Class E sortase and an 81-residue helical minibinder: the interface, one replacement at a time

The target is a class E sortase from Propionibacteriales, and the sequence used may be only one domain of it. Sortases are bacterial enzymes that attach proteins to the cell surface. The binder covers a mixed patch: a greasy floor of strand residues, ringed by loops and a short helix that carry most of the charge. Nothing here was measured at the bench: the structures and the binding outcomes are all computed.

Target sequence: MVGEDVVALIRIPRFGDDYIIPVLEGTGDKVLGEGLGHFDDTAAPGQEGNFAVAGHRVTHGEPFRNMPKLEKGDQIIVETREATYTYGLINGGDSLEVTSQAGWVLDPLPKNPDGGFEPEQVPGSKLLTLIACAEVFHTDNRLIAFGELVETTPRG
Starting binder sequence: MDLFEEFKEEFKNKPGYKFLEKPLKTMIFIIEIYSDASKEELTKLLKRYIERRLSEAKNPEFKKDVKDILFALMKKLLKAR

Structure prediction before any mutation:
Amino acid sequence: MVGEDVVALIRIPRFGDDYIIPVLEGTGDKVLGEGLGHFDDTAAPGQEGNFAVAGHRVTHGEPFRNMPKLEKGDQIIVETREATYTYGLINGGDSLEVTSQAGWVLDPLPKNPDGGFEPEQVPGSKLLTLIACAEVFHTDNRLIAFGELVETTPRG
Amino acid sequence: MDLFEEFKEEFKNKPGYKFLEKPLKTMIFIIEIYSDASKEELTKLLKRYIERRLSEAKNPEFKKDVKDILFALMKKLLKAR
């Protein structure tokens, strides 16, 4: 019942020119039933740090059903009342799979403890993380795609 | 005139009312963000959103009722812009 307000809209051209999904604050079950959930202790869109959002991947038209089709360089367009923030993916949507215990993907500048893929370690980076949360045959896996801010277009 | 409060009051006593609140807010937000888009473009965005949102509903009877209401809301909102 607490405010799961819509704080942004996300467009993903790879998923179609009409693909649109709301981002709400928090990652509880009620929020994830409405759209994508913003991890409330991560950066806001366009800001230094890591704008991290979660969504379901599997069954019932889940928002990240097509996550594995995302490719490096694909656009993730984040619309707010203030601006349009365009992020470019730096890895493909099926290139990084972690468990639910991988809190590092939410860090302001994620560093892979296993020595695998991670964003370039540049302080002050403006990052996005997509977390596809899904149960496929009772697995605990998450698909992770990182993006970096490439353009800010003020609204108006 | 607050379209959200107007529509909320109209559907307050219907089954599934609480399921409609966030979709209504979302559709209004979409229209606000894309205020200069054509009616055709906006219809595509709203229909895509509604279809995904309905796929989250598991009760077929509830899903049918909500579908009819959401499409009616879409049409009203597009007319009001």

On the target, the greasy floor includes Val6, Ala8, Leu9, Ile20, Ile21 and Pro22. Around it sit acidic Asp5, Asp17, Asp18, Glu34, Glu62 and Glu79, and basic Arg11, Arg81 and Arg155. The binder's second helix lays Phe29, Ile30 and Ile33 over the floor, and Tyr34, in the loop just after it, reaches Arg11 and Glu79. The third helix brings Lys44, Leu45, Arg48, Tyr49, Arg52 and Arg53 along the Asp17 to Pro22 stretch and over to Glu34. Each round below was built on the current lead and compared with it. A replacement was carried forward only if it beat that lead.

1. The first round combined Y49Q and R53E on the third helix. The variant's binding to the target was predicted to underperform the current lead, so the start was kept. Tyr49 had lain against the target's Pro22, and Arg53 had formed a salt bridge with its Glu34. Gln49 and Glu53 made only marginal contacts, the modelled pose shifted, and Lys44 lost its salt bridge with Asp17. Swapping a large aromatic side chain for a smaller polar one probably uncovered Pro22, but the pair can't be separated.

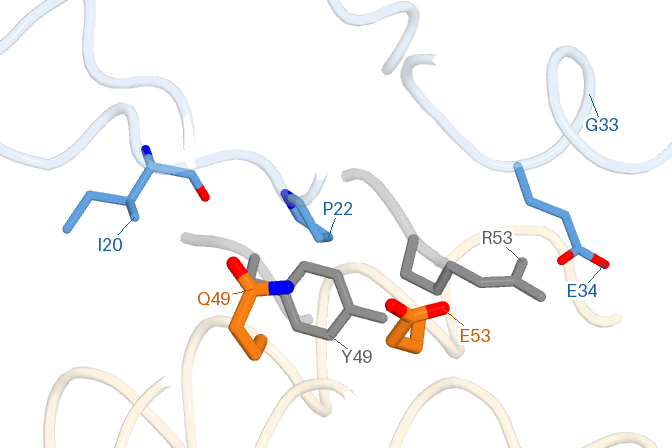
Close-up of Y49Q and R53E with target residues Ile20, Pro22, Gly33 and Glu34; old side chains are gray, new ones orange and target residues blue. Each close-up shows one of several predicted models, with close polar atoms joined by dashes; the text follows the consensus of the predictions, so the two can differ.

2. Next came F29L with Y34F. The predicted binding outcome, with the current lead as the point of comparison, was a loss, and the lead stayed put. Phe29 had covered the target's Val6, Ala8, Leu9 and Arg81; Leu29 kept only Leu9 and Arg81. Phe34 still lay against Arg11, Ile20 and Glu79 but had lost the hydroxyl, and with it the hydrogen bonds to Arg11 and Glu79. Either change could plausibly cost binding, and this round doesn't say which did.

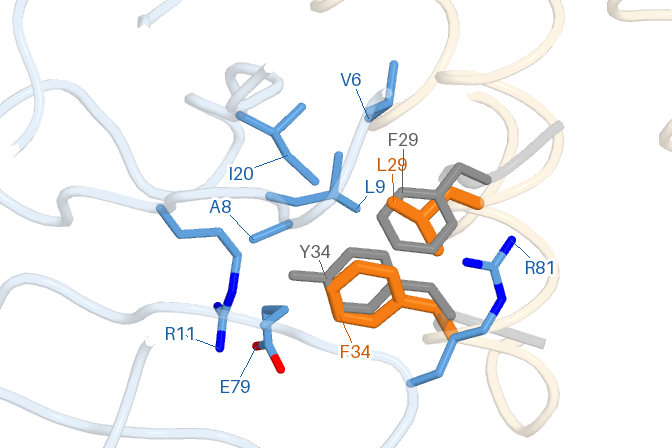
Close-up of F29L and Y34F with target residues Val6, Ala8, Leu9, Arg11, Ile20, Glu79 and Arg81.

3. Here Y34Q was examined alone. Predicted binding was diminished by it, and the lead was unchanged. Gln34 kept the hydrogen bonds to the target's Arg11 and Glu79 but lost Tyr34's contact with Ile20 and its packing against Glu79. Glu32 next door also lost its contact with Arg81. Since the hydrogen bonds survived, the likely cost is the missing aromatic ring.

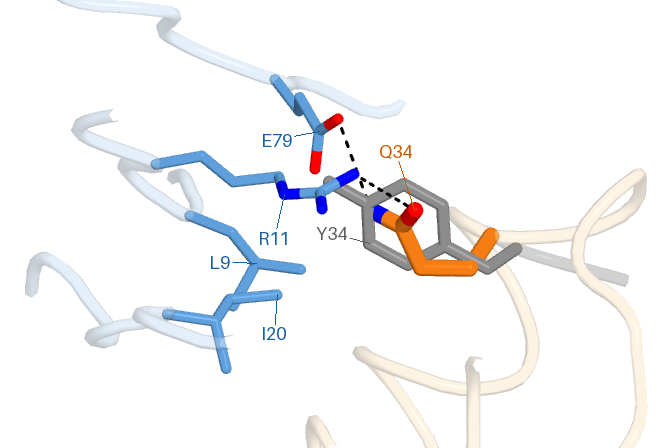
Close-up of Y34Q with target residues Leu9, Arg11, Ile20 and Glu79.

4. F29R together with R48Q: predicted binding deteriorated sharply versus the current lead, which was retained. Phe29 had sat on the greasy floor at Val6, Ala8 and Leu9, while Arg48 had touched the target's Asp18 and Tyr19. The model gave no trustworthy placement for this variant, so there are no new contacts to read. A charged side chain is a poor match for a greasy floor, which may explain it, though R48Q was changed at the same time.

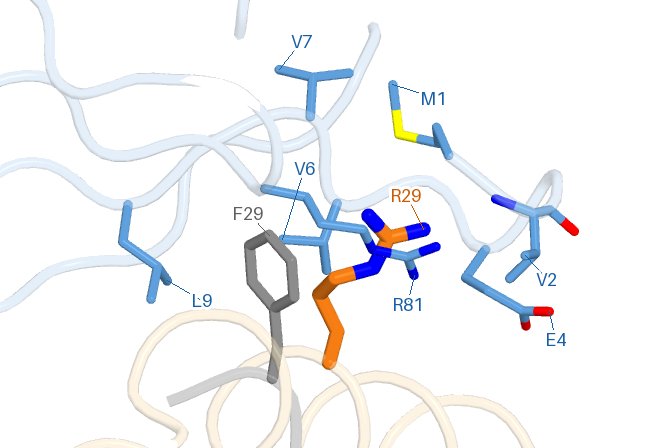
Close-up of F29R with target residues Met1, Val2, Glu4, Val6, Val7, Leu9 and Arg81.

5. This round paired I30E with Y34F. The variant's binding was predicted to fall far short of the current lead, and neither replacement was kept. Ile30 had rested on the target's Leu9 and Ile20, and Tyr34 had held Arg11 and Glu79 through hydrogen bonds. Again the modelled complex was too uncertain to interpret. Putting a negative charge where Ile30 met two greasy residues is the likelier culprit, but that remains an inference from a double change.

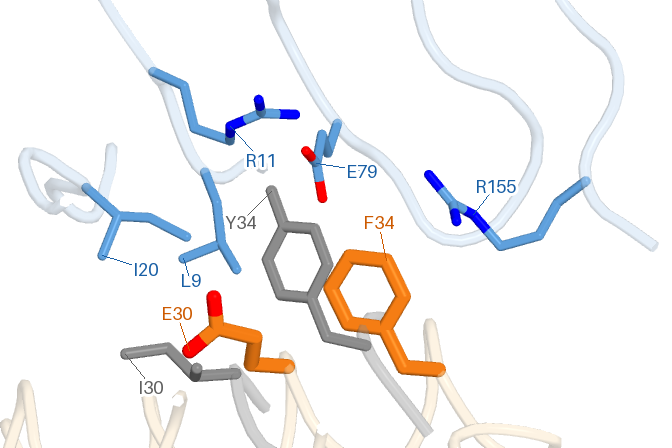
Close-up of Y34F and I30E with target residues Leu9, Arg11, Ile20, Glu79 and Arg155.

6. S55K was tried by itself at the edge of the third helix. The predicted binding outcome, set against the current lead, was a wash, so the lead did not change. Ser55 had touched the target's His60; Lys55 leaned on Gly61 instead. Nearby, Glu56 picked up contacts with Gly61 and Glu62, and Lys22 one with Leu24. The edge of the interface seems tolerant here, perhaps because one small contact simply replaced another.

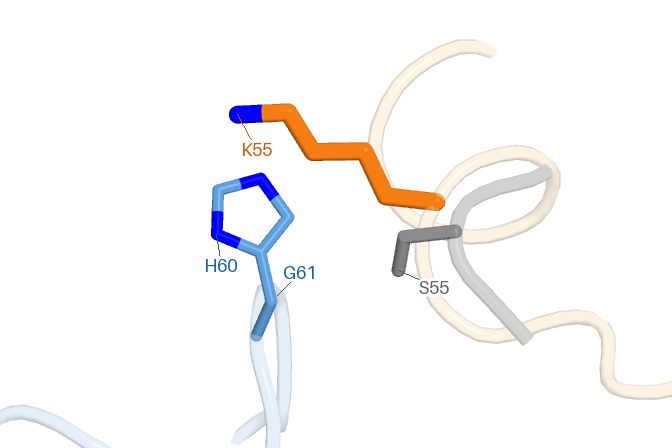
Close-up of S55K with target residues His60 and Gly61.

7. Here R52M was examined. Predicted binding was enhanced by it, and the variant became the current lead. Arg52 had touched the target's Ile21 and hydrogen-bonded to the backbone of Glu34. Met52 gave up that hydrogen bond but spread over Tyr19, Ile21 and Gly61. Glu56, previously close to the like-charged Glu62, now rested on His60. A plausible reason is that a flexible, uncharged side chain suits the greasy surface around Ile21 better than arginine does.

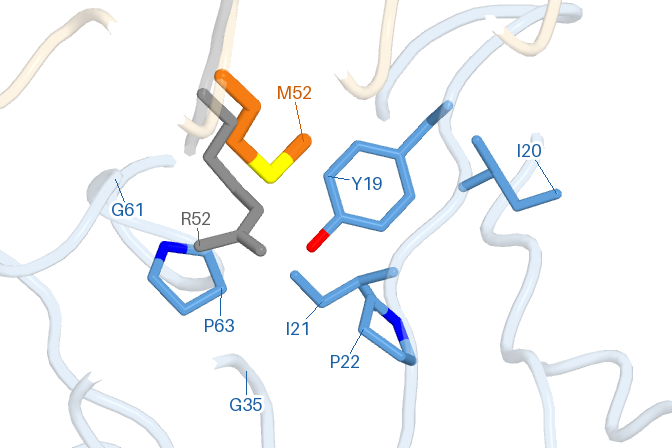
Close-up of R52M with target residues Tyr19, Ile20, Ile21, Pro22, Gly35, Gly61 and Pro63.

8. I30M, on the new lead: predicted binding deteriorated, and Ile30 was kept. Met30 touched the same two target residues as before, Leu9 and Ile20. Elsewhere, Phe29 lost a contact with Val7 and Met52 lost Gly61, while Tyr34 gained Ile20. Both side chains are greasy and similar in size, and these small shifts don't clearly explain the result.

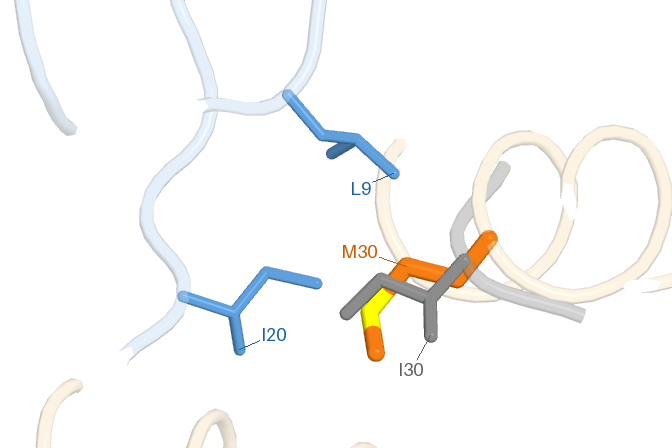
Close-up of I30M with target residues Leu9 and Ile20.

9. The next single change was R48L. The variant's binding was predicted to fall well below the current lead, and it was dropped. In the lead, Arg48 formed a salt bridge with the target's Asp18, hydrogen-bonded to the backbone of Phe15 and lay against Tyr19. Leu48 kept only contact with Asp18, and Lys44 and Leu45 both lost their hold on that residue. One reading is that a greasy side chain sits badly beside an acidic one.

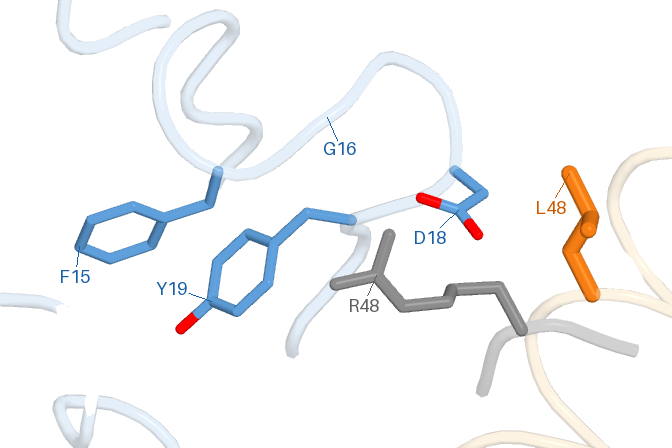
Close-up of R48L with target residues Phe15, Gly16, Asp18 and Tyr19.

10. L45I looks like the mildest of swaps. The predicted binding outcome against the current lead was nonetheless a large loss, and Leu45 stayed. Leu45 had lain against the target's Asp18, while Ile45 held no lasting contact. Two hydrogen bonds also disappeared: Tyr34 to Arg11, and Arg48 to the backbone of Phe15. Leucine and isoleucine are equally greasy and equal in size, so side-chain shape is the probable difference.

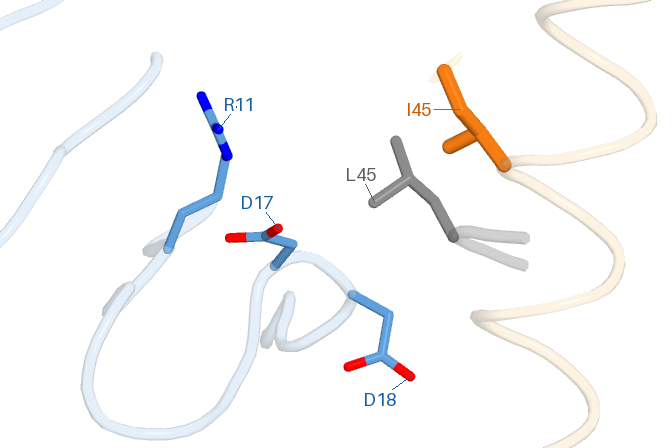
Close-up of L45I with target residues Arg11, Asp17 and Asp18.

11. Here R53D was examined. Predicted binding was essentially unaffected by it, and the lead stood. Arg53 had a salt bridge with the target's Glu34 and a hydrogen bond to the backbone of Gly33. Asp53 had no lasting contact, although Leu54 gained one with Glu34; Glu56 let go of His60. The salt bridge looks dispensable, even with the charge reversed.

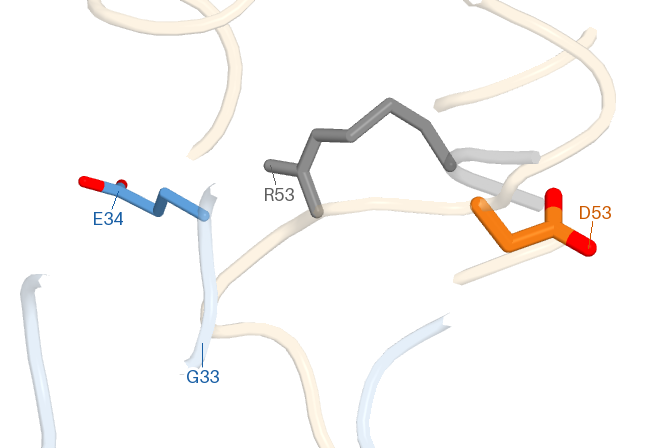
Close-up of R53D with target residues Gly33 and Glu34.

12. Y34A cut the loop tyrosine back to a stub. Predicted binding deteriorated heavily versus the current lead, which was retained. Tyr34 had hydrogen-bonded to the target's Arg11 and Glu79 and packed against Glu79. Ala34 was left with a faint contact to Arg11. Alanine has neither an aromatic ring nor a polar group, so losing both together probably accounts for the drop.

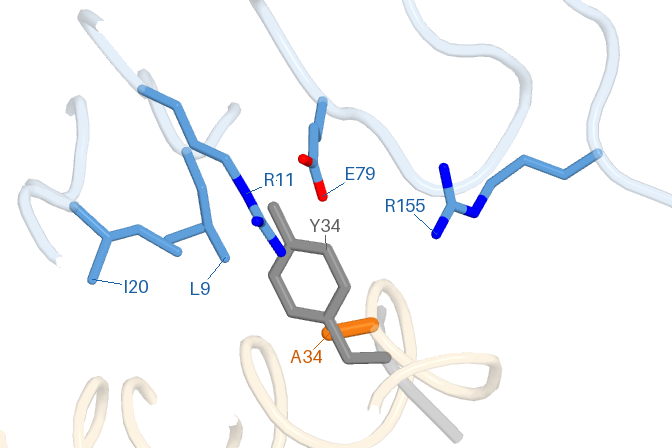
Close-up of Y34A with target residues Leu9, Arg11, Ile20, Glu79 and Arg155.

13. R48G removed the side chain at position 48 altogether. The variant's binding was predicted to parallel the current lead, so the lead stayed. The salt bridge with the target's Asp18, the hydrogen bond to the backbone of Phe15 and the contact with Tyr19 all went, leaving a trace of contact with Asp18. Lys44 gained packing against Asp17, and Tyr34 gained Ile20. Arg48's own contacts therefore appear not to be essential.

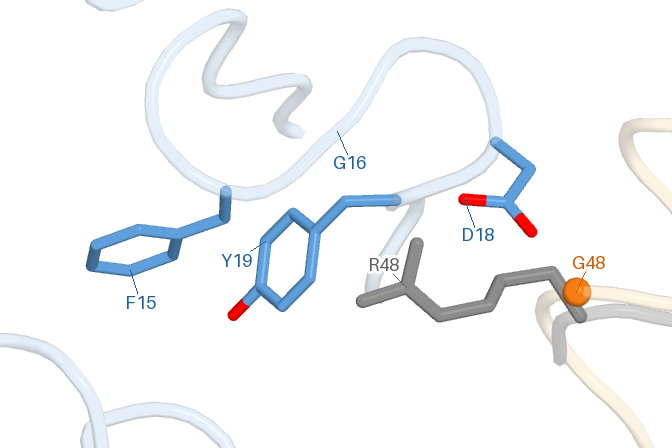
Close-up of R48G with target residues Phe15, Gly16, Asp18 and Tyr19.

14. I33W and S55H were introduced together. The predicted binding outcome, compared with the current lead, was a severe loss, and both were discarded. Ile33 had packed against the target's Leu9, Glu79, Thr80, Arg81 and Arg155, with its backbone hydrogen-bonded to Arg155; Ser55 had only grazed Gly61. No dependable pose emerged for the variant. Tryptophan is much bulkier than isoleucine and may not fit such a crowded spot, though S55H can't be excluded.

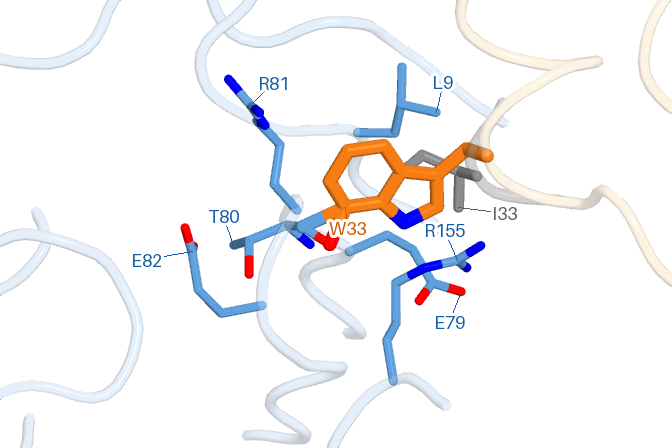
Close-up of I33W with target residues Leu9, Glu79, Thr80, Arg81, Glu82 and Arg155.

15. Here K44E and E56D were examined together. Predicted binding was diminished by the pair, and the lead went on unchanged. Lys44 had formed a salt bridge with the target's Asp17 and lain against Asp18; Glu44 instead put a negative charge close to Asp18. Asp56 kept its contact with His60 but lost the hydrogen bond to that residue's backbone. Charge repulsion at position 44 is the likelier reason, though the pairing leaves room for doubt.

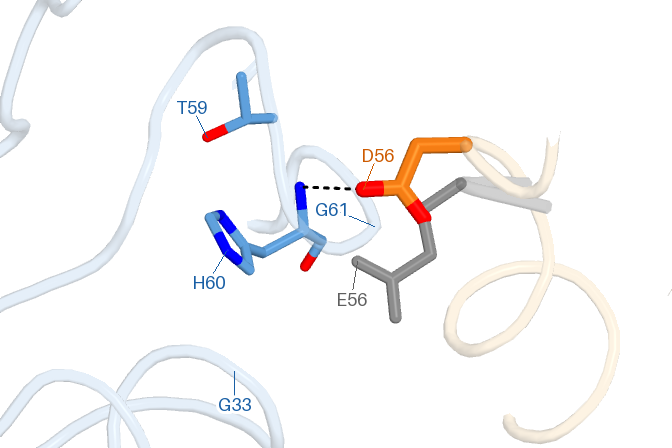
Close-up of E56D with target residues Gly33, Thr59, His60 and Gly61.

16. T26Y with Y34I: predicted binding deteriorated greatly versus the current lead, and neither was adopted. Tyr26 reached the target's Val6 and Leu24 as well as the Pro22 that Thr26 had touched. Ile34, however, made only glancing contacts with Arg11, Ile20 and Arg155, and both of Tyr34's hydrogen bonds were gone. Phe29 also lost Val7 and Ala8. Isoleucine can't replace tyrosine's polar group, which may outweigh the extra contacts, but the two changes were not separated.

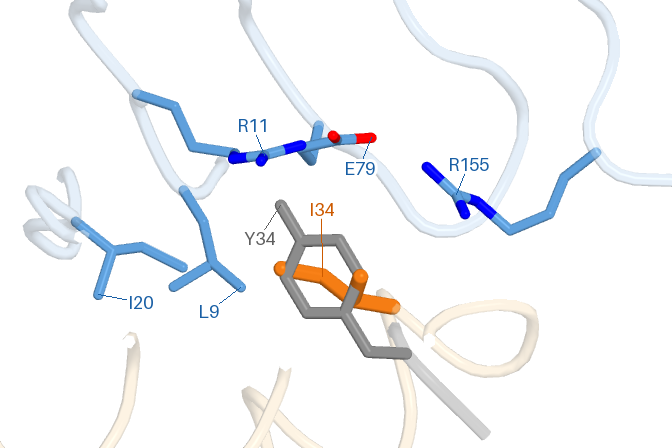
Close-up of Y34I with target residues Leu9, Arg11, Ile20, Glu79 and Arg155.

17. This round joined R48S to S55G. The variant's binding was predicted to parallel the current lead, which was kept. Ser48 lost Arg48's salt bridge with the target's Asp18 but still packed there and hydrogen-bonded to that residue's backbone. Gly55, like Ser55, only brushed Gly61. A small polar side chain seems acceptable beside Asp18.

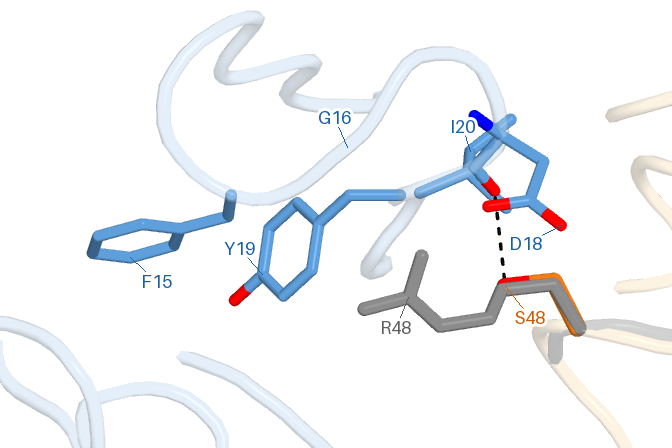
Close-up of R48S with target residues Phe15, Gly16, Asp18, Tyr19 and Ile20.

18. I33V and E56Q were made together. The predicted binding outcome, with the current lead as the point of comparison, was a gain, and the pair was carried forward as the new lead. Val33 kept Leu9, Glu79 and the backbone hydrogen bond to the target's Arg155 while giving up other packing. Gln56 exchanged His60 for hydrogen bonds to Glu62 and the backbone of Leu32. Removing a negative charge near Glu62 may have helped, but the gain can't be assigned to either change.

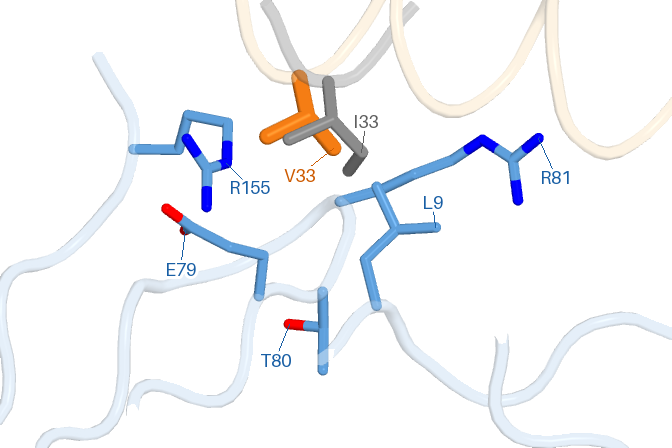
Close-up of I33V with target residues Leu9, Glu79, Thr80, Arg81 and Arg155.

19. Here E21G and Y34H were examined together. Predicted binding was about unaffected by them, so the lead was not replaced. Neither Glu21 nor Gly21 had a lasting contact with the target. His34 kept the hydrogen bond to Glu79 but lost the one to Arg11 and the packing against Glu79. Histidine is still both aromatic and polar, which may be why it was tolerated.

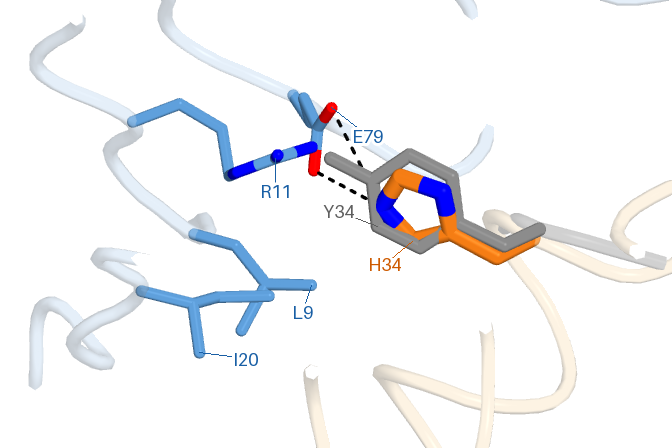
Close-up of Y34H with target residues Leu9, Arg11, Ile20 and Glu79.

The overall best is therefore the lead from round 18, which carries R52M, I33V and E56Q and is predicted to bind better than the start.

Final binder sequence: MDLFEEFKEEFKNKPGYKFLEKPLKTMIFIIEVYSDASKEELTKLLKRYIEMRLSQAKNPEFKKDVKDILFALMKKLLKAR

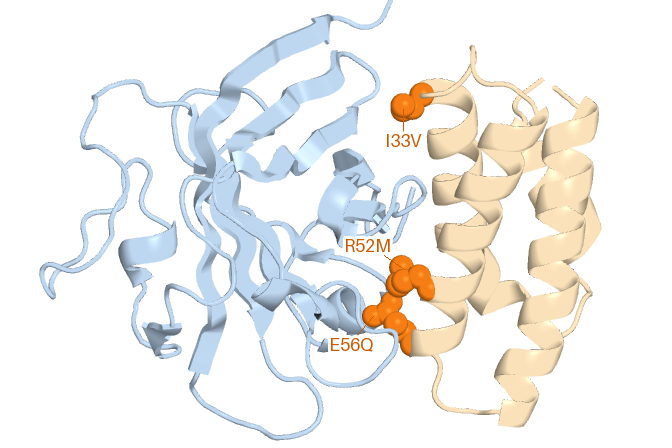
The whole final complex, with the target in pale blue, the binder in pale orange and the side chains that differ from the start shown as orange spheres.

What does this target want from a binder? The predictions favor a side chain that is both aromatic and polar at position 34, facing the target's Arg11 and Glu79. Glutamine and alanine each lost ground alone, while histidine held level alongside E21G. They also favor leucine at 45 and isoleucine at 30, where even close relatives did worse. At 52, methionine over the target's Ile21 was the one gain isolated to a single change.

Position 33 appears to want a modest greasy side chain near Leu9, and position 56 a neutral polar one near Glu62, but valine and glutamine were only tested together. Phe29 on the greasy floor, Tyr49 on Pro22 and Lys44 beside Asp17 and Asp18 look worth keeping, though their replacements were tested only in pairs.

The edge is more forgiving. Position 53 accepted aspartate, 55 accepted lysine, and 48 accepted glycine, or serine alongside S55G. What the predictions advise against is leucine at 48 beside Asp18 and a stripped-down side chain at 34. With less certainty, they also warn against charge over the greasy floor, tryptophan at 33 and a negative charge at 44.